# Designing an antibody against a phage Dps protein

The target was the Dps DNA-binding ferritin-like protein from an uncultured Caudovirales phage.

Target sequence: MVTFTASIEQKADPVMDYVICLLNSVTTAHILHLSSRSYSQHKALEAFYTEIGDHVDDFVEAFQGKYGLLTKYPATADLFAEQDPIAYLEYLKTEVTTLRRADGFPQDSELQNITDEIMQLIDSTLYKLKFLA

Starting antibody Fv, with each chain numbered sequentially: VH: DVQLQESGPSLVKPSQTLSLTCSVTGDSSSIIRLSWIRKFPGNRLEYMGYVKRSGDPYYNPSLKSRISITRDTSKNQYYLDLNSVTTEDTATYYCANYFLDYWGQGTLVTVSA VL: DIVLTQSPATLSVTPGNSVSLSCRASQSVSSRLHWYQQKSHESPRLLIKFASRRLSGIPSRFSGSGSGTDFTLSINSVETEDFGMYFCQQRESKPLTFGGGTKLEIK

Predicted complex (target, then binder):
Amino acid sequence: MVTFTASIEQKADPVMDYVICLLNSVTTAHILHLSSRSYSQHKALEAFYTEIGDHVDDFVEAFQGKYGLLTKYPATADLFAEQDPIAYLEYLKTEVTTLRRADGFPQDSELQNITDEIMQLIDSTLYKLKFLA
Amino acid sequence: DVQLQESGPSLVKPSQTLSLTCSVTGDSSSIIRLSWIRKFPGNRLEYMGYVKRSGDPYYNPSLKSRISITRDTSKNQYYLDLNSVTTEDTATYYCANYFLDYWGQGTLVTVSA
Amino acid sequence: DIVLTQSPATLSVTPGNSVSLSCRASQSVSSRLHWYQQKSHESPRLLIKFASRRLSGIPSRFSGSGSGTDFTLSINSVETEDFGMYFCQQRESKPLTFGGGTKLEIK
Repeated sequence: MVTFTASIEQKADPVMDYVICLLNSVTTAHILHLSSRSYSQHKALEAFYTEIGDHVDDFVEAFQGKYGLLTKYPATADLFAEQDPIAYLEYLKTEVTTLRRADGFPQDSELQNITDEIMQLIDSTLYKLKFLA
Repeated sequence: DVQLQESGPSLVKPSQTLSLTCSVTGDSSSIIRLSWIRKFPGNRLEYMGYVKRSGDPYYNPSLKSRISITRDTSKNQYYLDLNSVTTEDTATYYCANYFLDYWGQGTLVTVSA
Repeated sequence: DIVLTQSPATLSVTPGNSVSLSCRASQSVSSRLHWYQQKSHESPRLLIKFASRRLSGIPSRFSGSGSGTDFTLSINSVETEDFGMYFCQQRESKPLTFGGGTKLEIK
């Protein structure tokens, strides 16, 4: 008897990485908000996680309307372990910047507009975290 | 490219419901949320609210008891209903995408007895 | 609600001269402030997003600056096509709000 074993390799692509990174940011920012000992940081992180999920939904729904369903969402989420909210948002900013320019990331104006909103939310949150103590 | 156009009555009597339609042509998939904005005499602009393609709306709290924004995705149409209008609701009404970089041409609605 | 106060209400200028339009927010909007132009009988046109990012197709004589609560739209060497209303608009907090506008008119 011949046994056939085929592994379906889960292909990482910049769109899935982008979406997962931002979905993880909802929970991560919420945890950082709950852990905060600074009222100003507490409020800034609350504003962030309250808004970011809507932008991710906007992006995914617009992307899927143009290109079809995203598939193979991971069964588990690897949350970012950073406990410094400024370091976390700087990491997130780097990820978004890198992924939006990657080969295979869509350049449609409406998708890039949504990414602009996300980037400005990250920058607004960083401003509040750094300078409104 | 996407094109937005408002339609509906130009005159509405006080206490009635103002009902407008925004028709979307072209790349309708680029509309993720459809917004309604109005411009009063005297050039004051007011953001009224939006509806997502899913049908989930947001309303400006100043209007929440009177406003309804809905859509029919099969027709690529979005609807504004504003109840119990007064002369203070006289304005030019626009539909626009959420980012407010695509606007319809606007339609003047006068509320008078 | 975040109140945006634009000044001056009316600005008279001779074509070829430069102008600055002010927008002040009642609380910080970070850089989530946008500028619109509206000419007579036209719909508003987005000029500048996120305080300083000019849209494609907008002439380079338009520029924006500021962050937090204090914002400026600058028009270098005003042309006759630039006359009309200018509005600022914030997207930091719902409801989204607009400034009262500045009318740019020929002197």

All structures and binding outcomes described here are computational predictions, and none has been measured.

1. The first design combined heavy D27Y and heavy S30N in CDR-H1. Heavy D27 had formed a salt bridge with target K66 while lying near the like-charged target E110, and heavy S30 had rested against that same glutamate. The pair ranked lower, so the starting antibody remained the current lead. The model could not place the variant reliably. Losing the salt bridge may have outweighed any relief from repulsion, though either substitution could have been responsible.

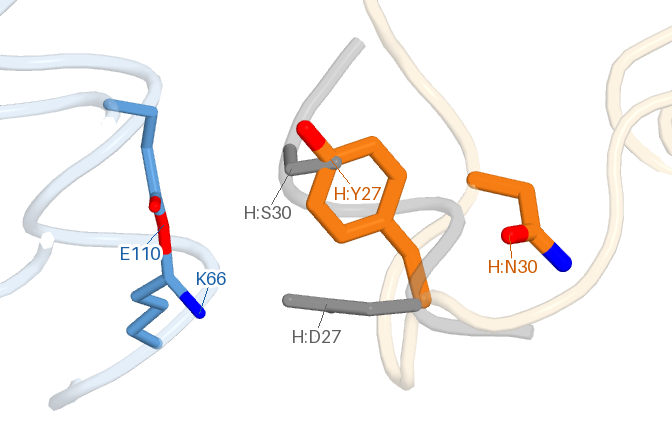
Heavy D27Y and S30N overlaid on the earlier pose near target K66 and E110, with old side chains in gray, new ones in orange and target residues in blue. These views use one predicted model apiece and draw its polar contacts as dashes; some don't hold up in repeat predictions, and the text doesn't count them.

2. Heavy S30R was paired with light S30V in CDR-L1. The heavy serine had touched target E110, and the light serine target S124. This design ranked higher and became the current lead. Heavy R30 made a salt bridge with target E110 and a hydrogen bond to target S109, while light V30 lay against target S124 and Y127. Nearby, heavy S29 gained a hydrogen bond to target K66, and heavy I32 reached target E110. Both the charge pairing and the added nonpolar contact plausibly helped, but their shares could not be separated.

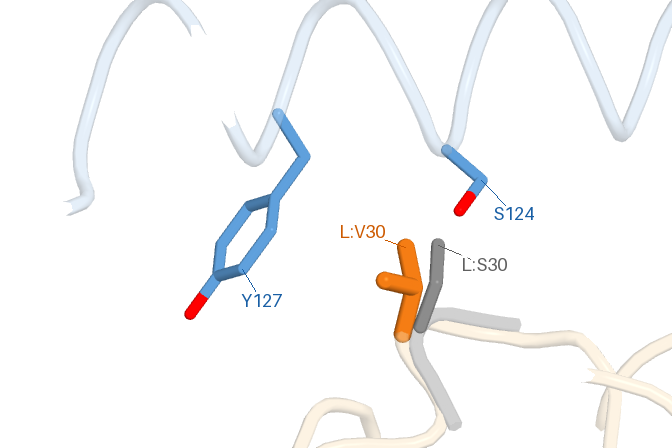
Light S30V beside target S124 and Y127.

3. Next came heavy R33M in CDR-H1 and light S28N in CDR-L1. Heavy R33 had held a salt bridge with target D58, whereas light S28 had only grazed target Y127. By the model, the result was far less likely to bind than the current lead. No dependable binding arrangement emerged. Methionine keeps much of arginine's length but none of its charge, making the lost salt bridge the likelier cause, although the light substitution may have contributed.

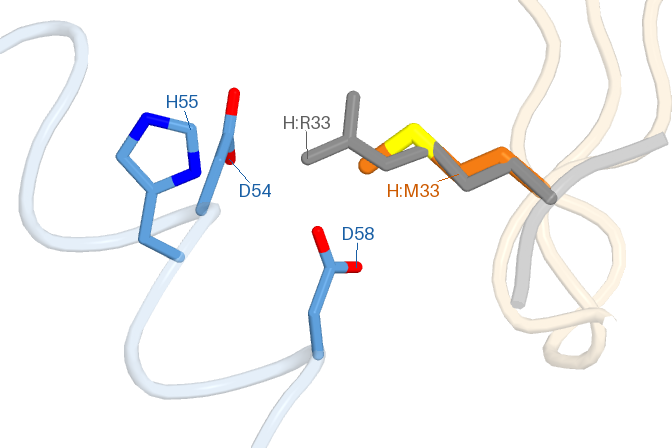
Heavy R33M overlaid on the earlier pose, with target D54, H55 and D58.

4. Light E92Y changed a single CDR-L3 residue, a glutamate that had made a hydrogen bond to target S124 and a salt bridge with target K128. The substitution was predicted to be strongly deleterious and was dropped. The antibody's position on the target became uncertain. Tyrosine can form hydrogen bonds, but it is bulky and neutral, which suggests that this spot favored a negative charge opposite the lysine.

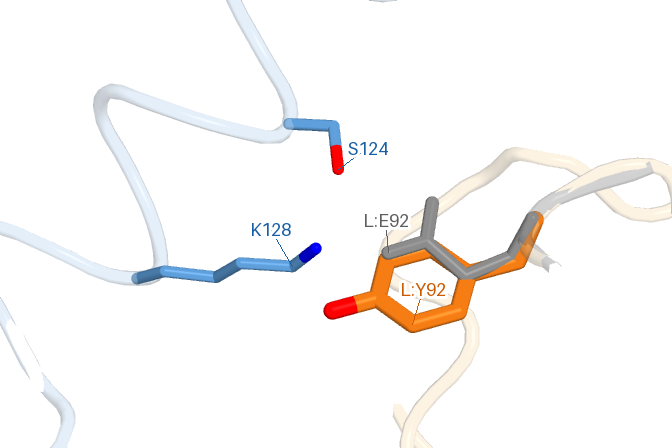
Light E92Y overlaid on the earlier pose, with target S124 and K128.

5. In CDR-H2, heavy S54R replaced a serine that had no consistent contact with the target. The change was predicted to be neutral, and the current lead stayed as it was. The arginine did reach target E61 and form a salt bridge. Its benefit may have been offset by the cost of immobilizing a flexible side chain and drawing two charges away from water.

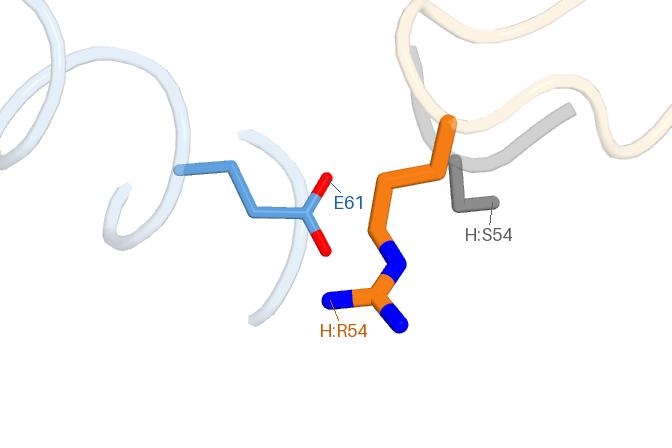
Heavy S54R beside target E61.

6. Two CDR-H1 neighbors changed together in heavy I32V and heavy R33L. The isoleucine had nestled against target D58, E110 and I114, and the arginine had paired with target D58. The design ranked far lower than the current lead, and the model did not settle on a complex. Valine offers one carbon less for packing, and leucine cannot complement an aspartate's charge, so either loss could have destabilized this part of the interface.

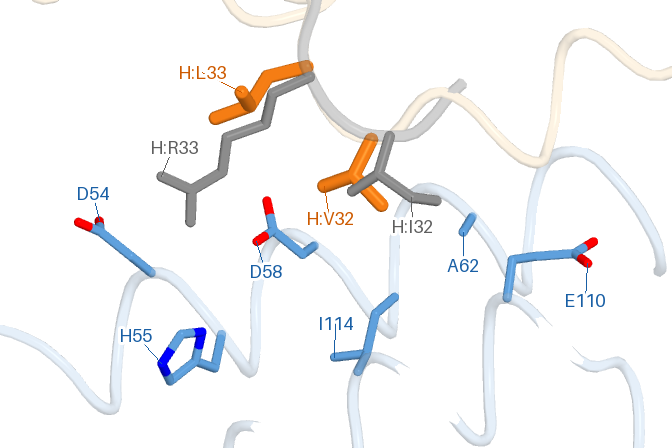
Heavy I32V and R33L overlaid on the earlier pose, with target residues including D58, E110 and I114.

7. Heavy R33Y was combined with heavy Y98G in CDR-H3. The first replaced the salt-bridge partner of target D58, and the second a tyrosine in faint contact with target H55. The modelled interaction got much weaker, with no trustworthy contacts to inspect. Glycine may have loosened CDR-H3. Still, three different uncharged replacements for heavy R33 had now accompanied large setbacks, pointing to a need for its charge, even though none was tested alone.

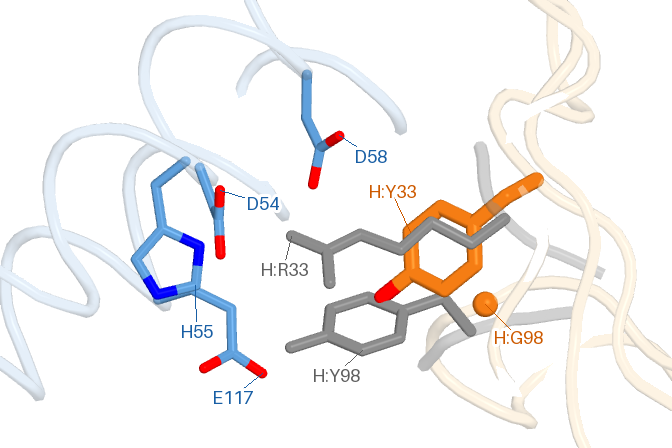
Heavy R33Y and Y98G with target D54, H55, D58 and E117.

8. Another design joined heavy Y98E to light R32Y in CDR-L1. Heavy Y98 had just brushed target H55, while light R32 had formed salt bridges with target E51 and E117. Together the substitutions were predicted to be highly deleterious, and neither was kept. The binding geometry was unresolved, but electrostatics offered a plausible reason: the antibody lost a positive charge and gained a negative one next to an acidic surface.

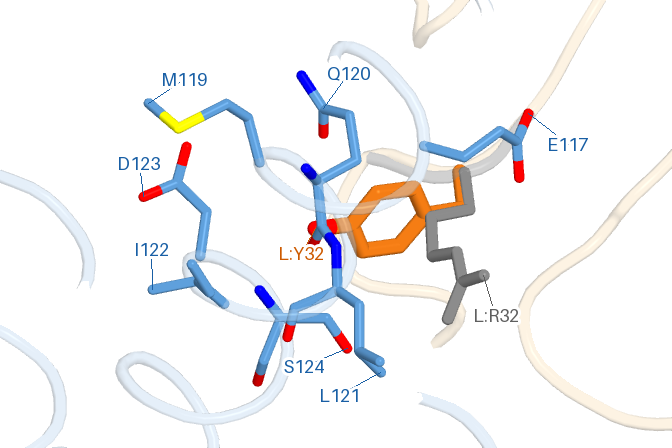
Light R32Y overlaid on the earlier pose, with target residues including E117, Q120, L121 and S124.

9. Heavy R53F exchanged a CDR-H2 arginine that had made only marginal contact with target E61. This design was much less likely to bind, by the model, and could not be positioned with any certainty. So slight a contact did not explain so large a drop. The arginine may have supplied longer-range attraction to the acidic target, or phenylalanine may have disturbed the loop.

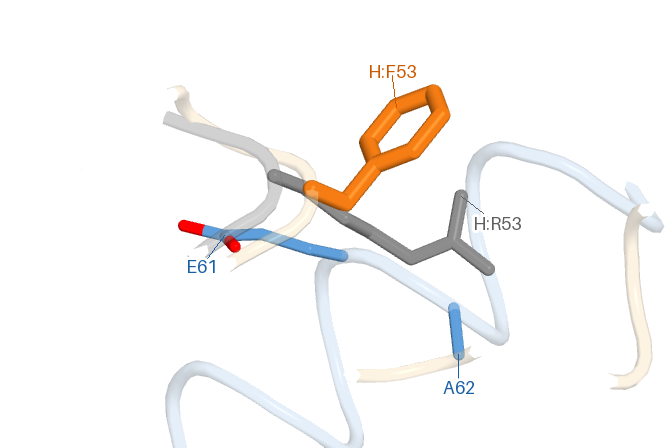
Heavy R53F near target E61 and A62.

10. Light S28L in CDR-L1 came with light F50A in CDR-L2. The serine had skimmed target Y127, and the phenylalanine had lain across target D116, E117 and Q120. The modelled interaction got much stronger, making this design the current lead. Light L28 now sat against target Y127, while light A50 touched only target Q120. Leucine probably gave the tyrosine ring a better nonpolar partner, and alanine may have relieved crowding around two acidic residues engaged in salt bridges. The gain could have come from either or both.

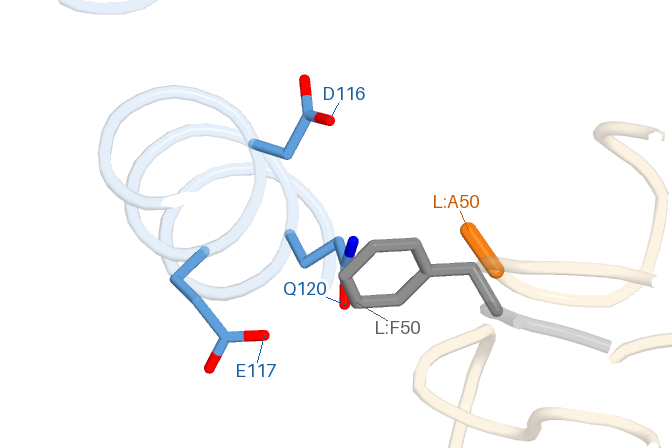
Light F50A with target D116, E117 and Q120.

11. Light V30L lengthened the CDR-L1 side chain that had rested on target S124 and Y127. It ranked far below the current lead. Leucine kept both contacts, but light A50 no longer touched target Q120. The larger, differently branched side chain may have nudged the light chain out of a close fit, although the contact changes alone hardly accounted for the size of the drop.

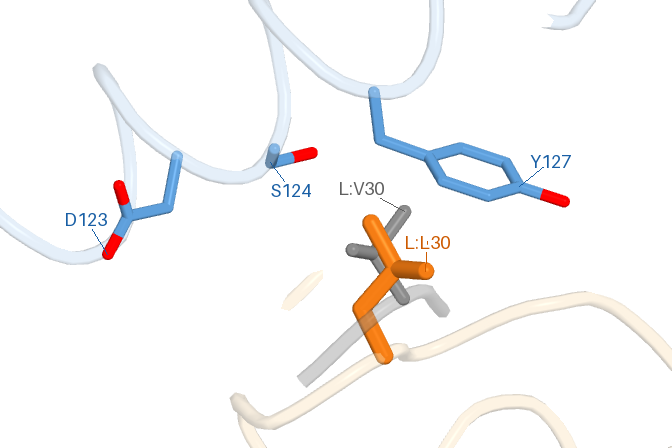
Light V30L with target D123, S124 and Y127.

12. Heavy Y98E returned alongside light R91Q in CDR-L3. In the current lead, heavy Y98 lay just within reach of target E117, and light R91 formed a salt bridge with that same residue. The model judged binding far less likely and gave no reliable placement. Removing a positive partner of target E117 while adding an acid nearby probably turned attraction toward repulsion. Both designs containing heavy Y98E also lost an arginine, so its own effect remained unknown.

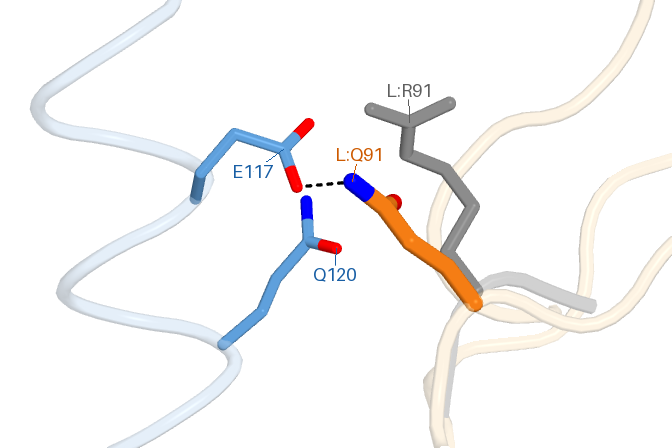
Light R91Q with target E117 and Q120.

13. Light V30L was then combined with the framework substitution light K49Q. The valine had contacted target S124 and Y127, and the lysine had made a hydrogen bond to target N113 and a salt bridge with target D116. This combination ranked lower and was not carried forward. Light L30 retained the valine's contacts, light Q49 lost the salt bridge and only grazed target N113, and heavy R53 settled against target E61. The setback was smaller than with light V30L alone, so the leucine may well have caused it, and the lysine was not shown to be essential.

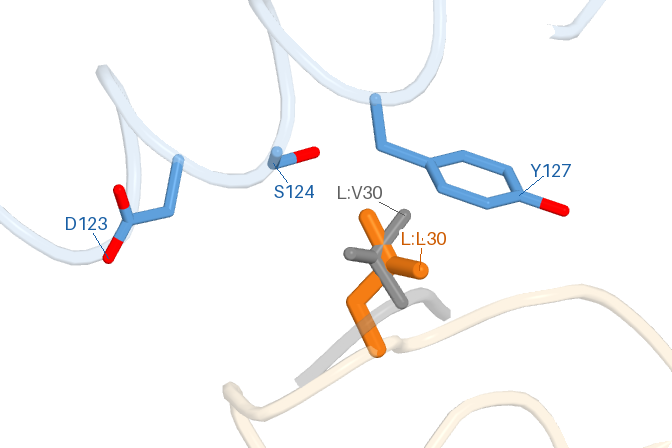
Light V30L beside target D123, S124 and Y127.

14. Light L96F enlarged a CDR-L3 residue that had no lasting contact with the target. The substitution was predicted to be beneficial, and the design became the current lead. Phenylalanine made no steady contact either, and light R32 lost its salt bridge with target E117, so the contacts did not explain the gain. This position often lies where the heavy and light domains meet, and a larger ring may have supported the binding loops from behind.

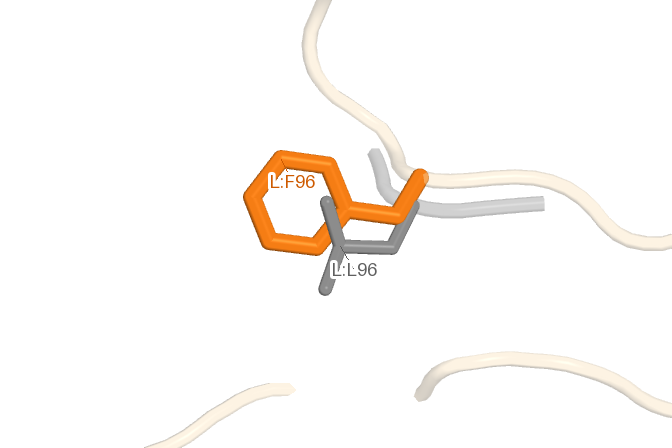
Light L96F, with no target residue close enough to be drawn.

15. Light R53G in CDR-L2 was paired with light E92Y. The arginine had formed a salt bridge with target D116, and the glutamate had engaged target S124 and K128. The modelled interaction became far weaker, leaving the current lead in place. No convincing complex was predicted, plausibly because two charge pairs were removed at once. Since light E92Y had already been strongly deleterious alone, the cost of light R53G was unclear.

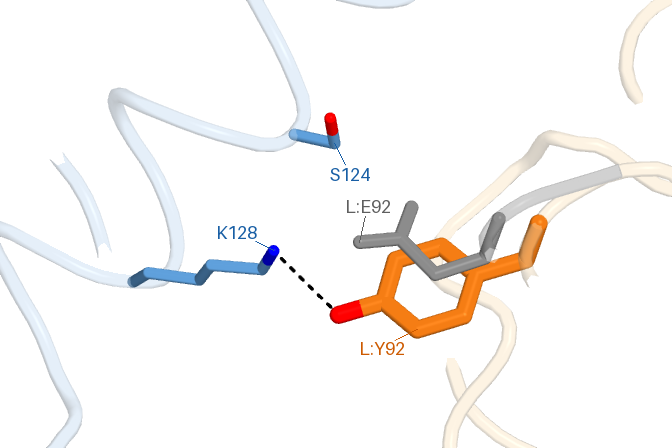
Light E92Y with target S124 and K128.

The best design overall was design 14, which carried heavy S30R together with light S28L, S30V, F50A and L96F. It ranked far higher than the starting antibody, and its interface was predicted with confidence.

Final sequence: VH: DVQLQESGPSLVKPSQTLSLTCSVTGDSSRIIRLSWIRKFPGNRLEYMGYVKRSGDPYYNPSLKSRISITRDTSKNQYYLDLNSVTTEDTATYYCANYFLDYWGQGTLVTVSA VL: DIVLTQSPATLSVTPGNSVSLSCRASQLVVSRLHWYQQKSHESPRLLIKAASRRLSGIPSRFSGSGSGTDFTLSINSVETEDFGMYFCQQRESKPFTFGGGTKLEIK

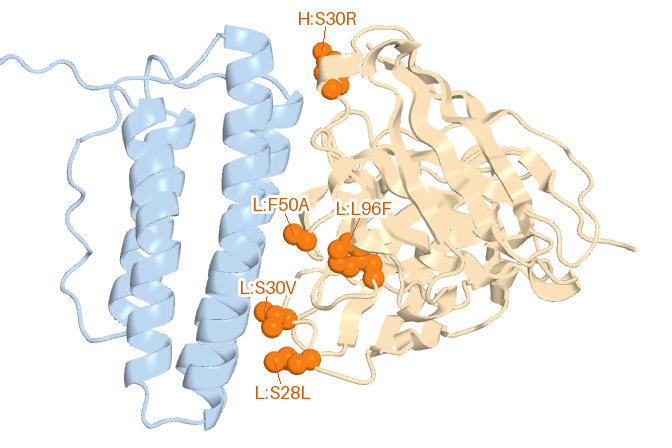
The whole final complex, with the target in pale blue, the antibody in pale orange and the side chains that differ from the start as orange spheres.

For this target, the predictions favored positive side chains facing the acids on its helices. Heavy R30, R33 and K52 paired with target E110, D58 and D54, respectively. Light R32 met target E51, light R91 met target E117, and light K49 and R53 shared target D116. The charges were reversed at light E92, where an acid suited target K128. Heavy S29 and D101 added hydrogen bonds to target K66 and N113.

Among these polar contacts, the model preferred nonpolar side chains of the appropriate size. Heavy I32 and F99 covered target I114, light L28 and the compact light V30 met target Y127, and a small light A50 sat by target Q120. Phenylalanine was favored at light position 96, apparently through an indirect effect.

The clearest things to avoid were tyrosine at light position 92, phenylalanine at heavy position 53 and leucine at light position 30, each predicted to be strongly deleterious alone. Paired substitutions also argued, less directly, against removing the charge of heavy R33, light R32 or light R91, or replacing heavy Y98. An extra salt bridge from heavy position 54 brought no predicted gain, so the model favored keeping the established charge pairs and refining the fit around them.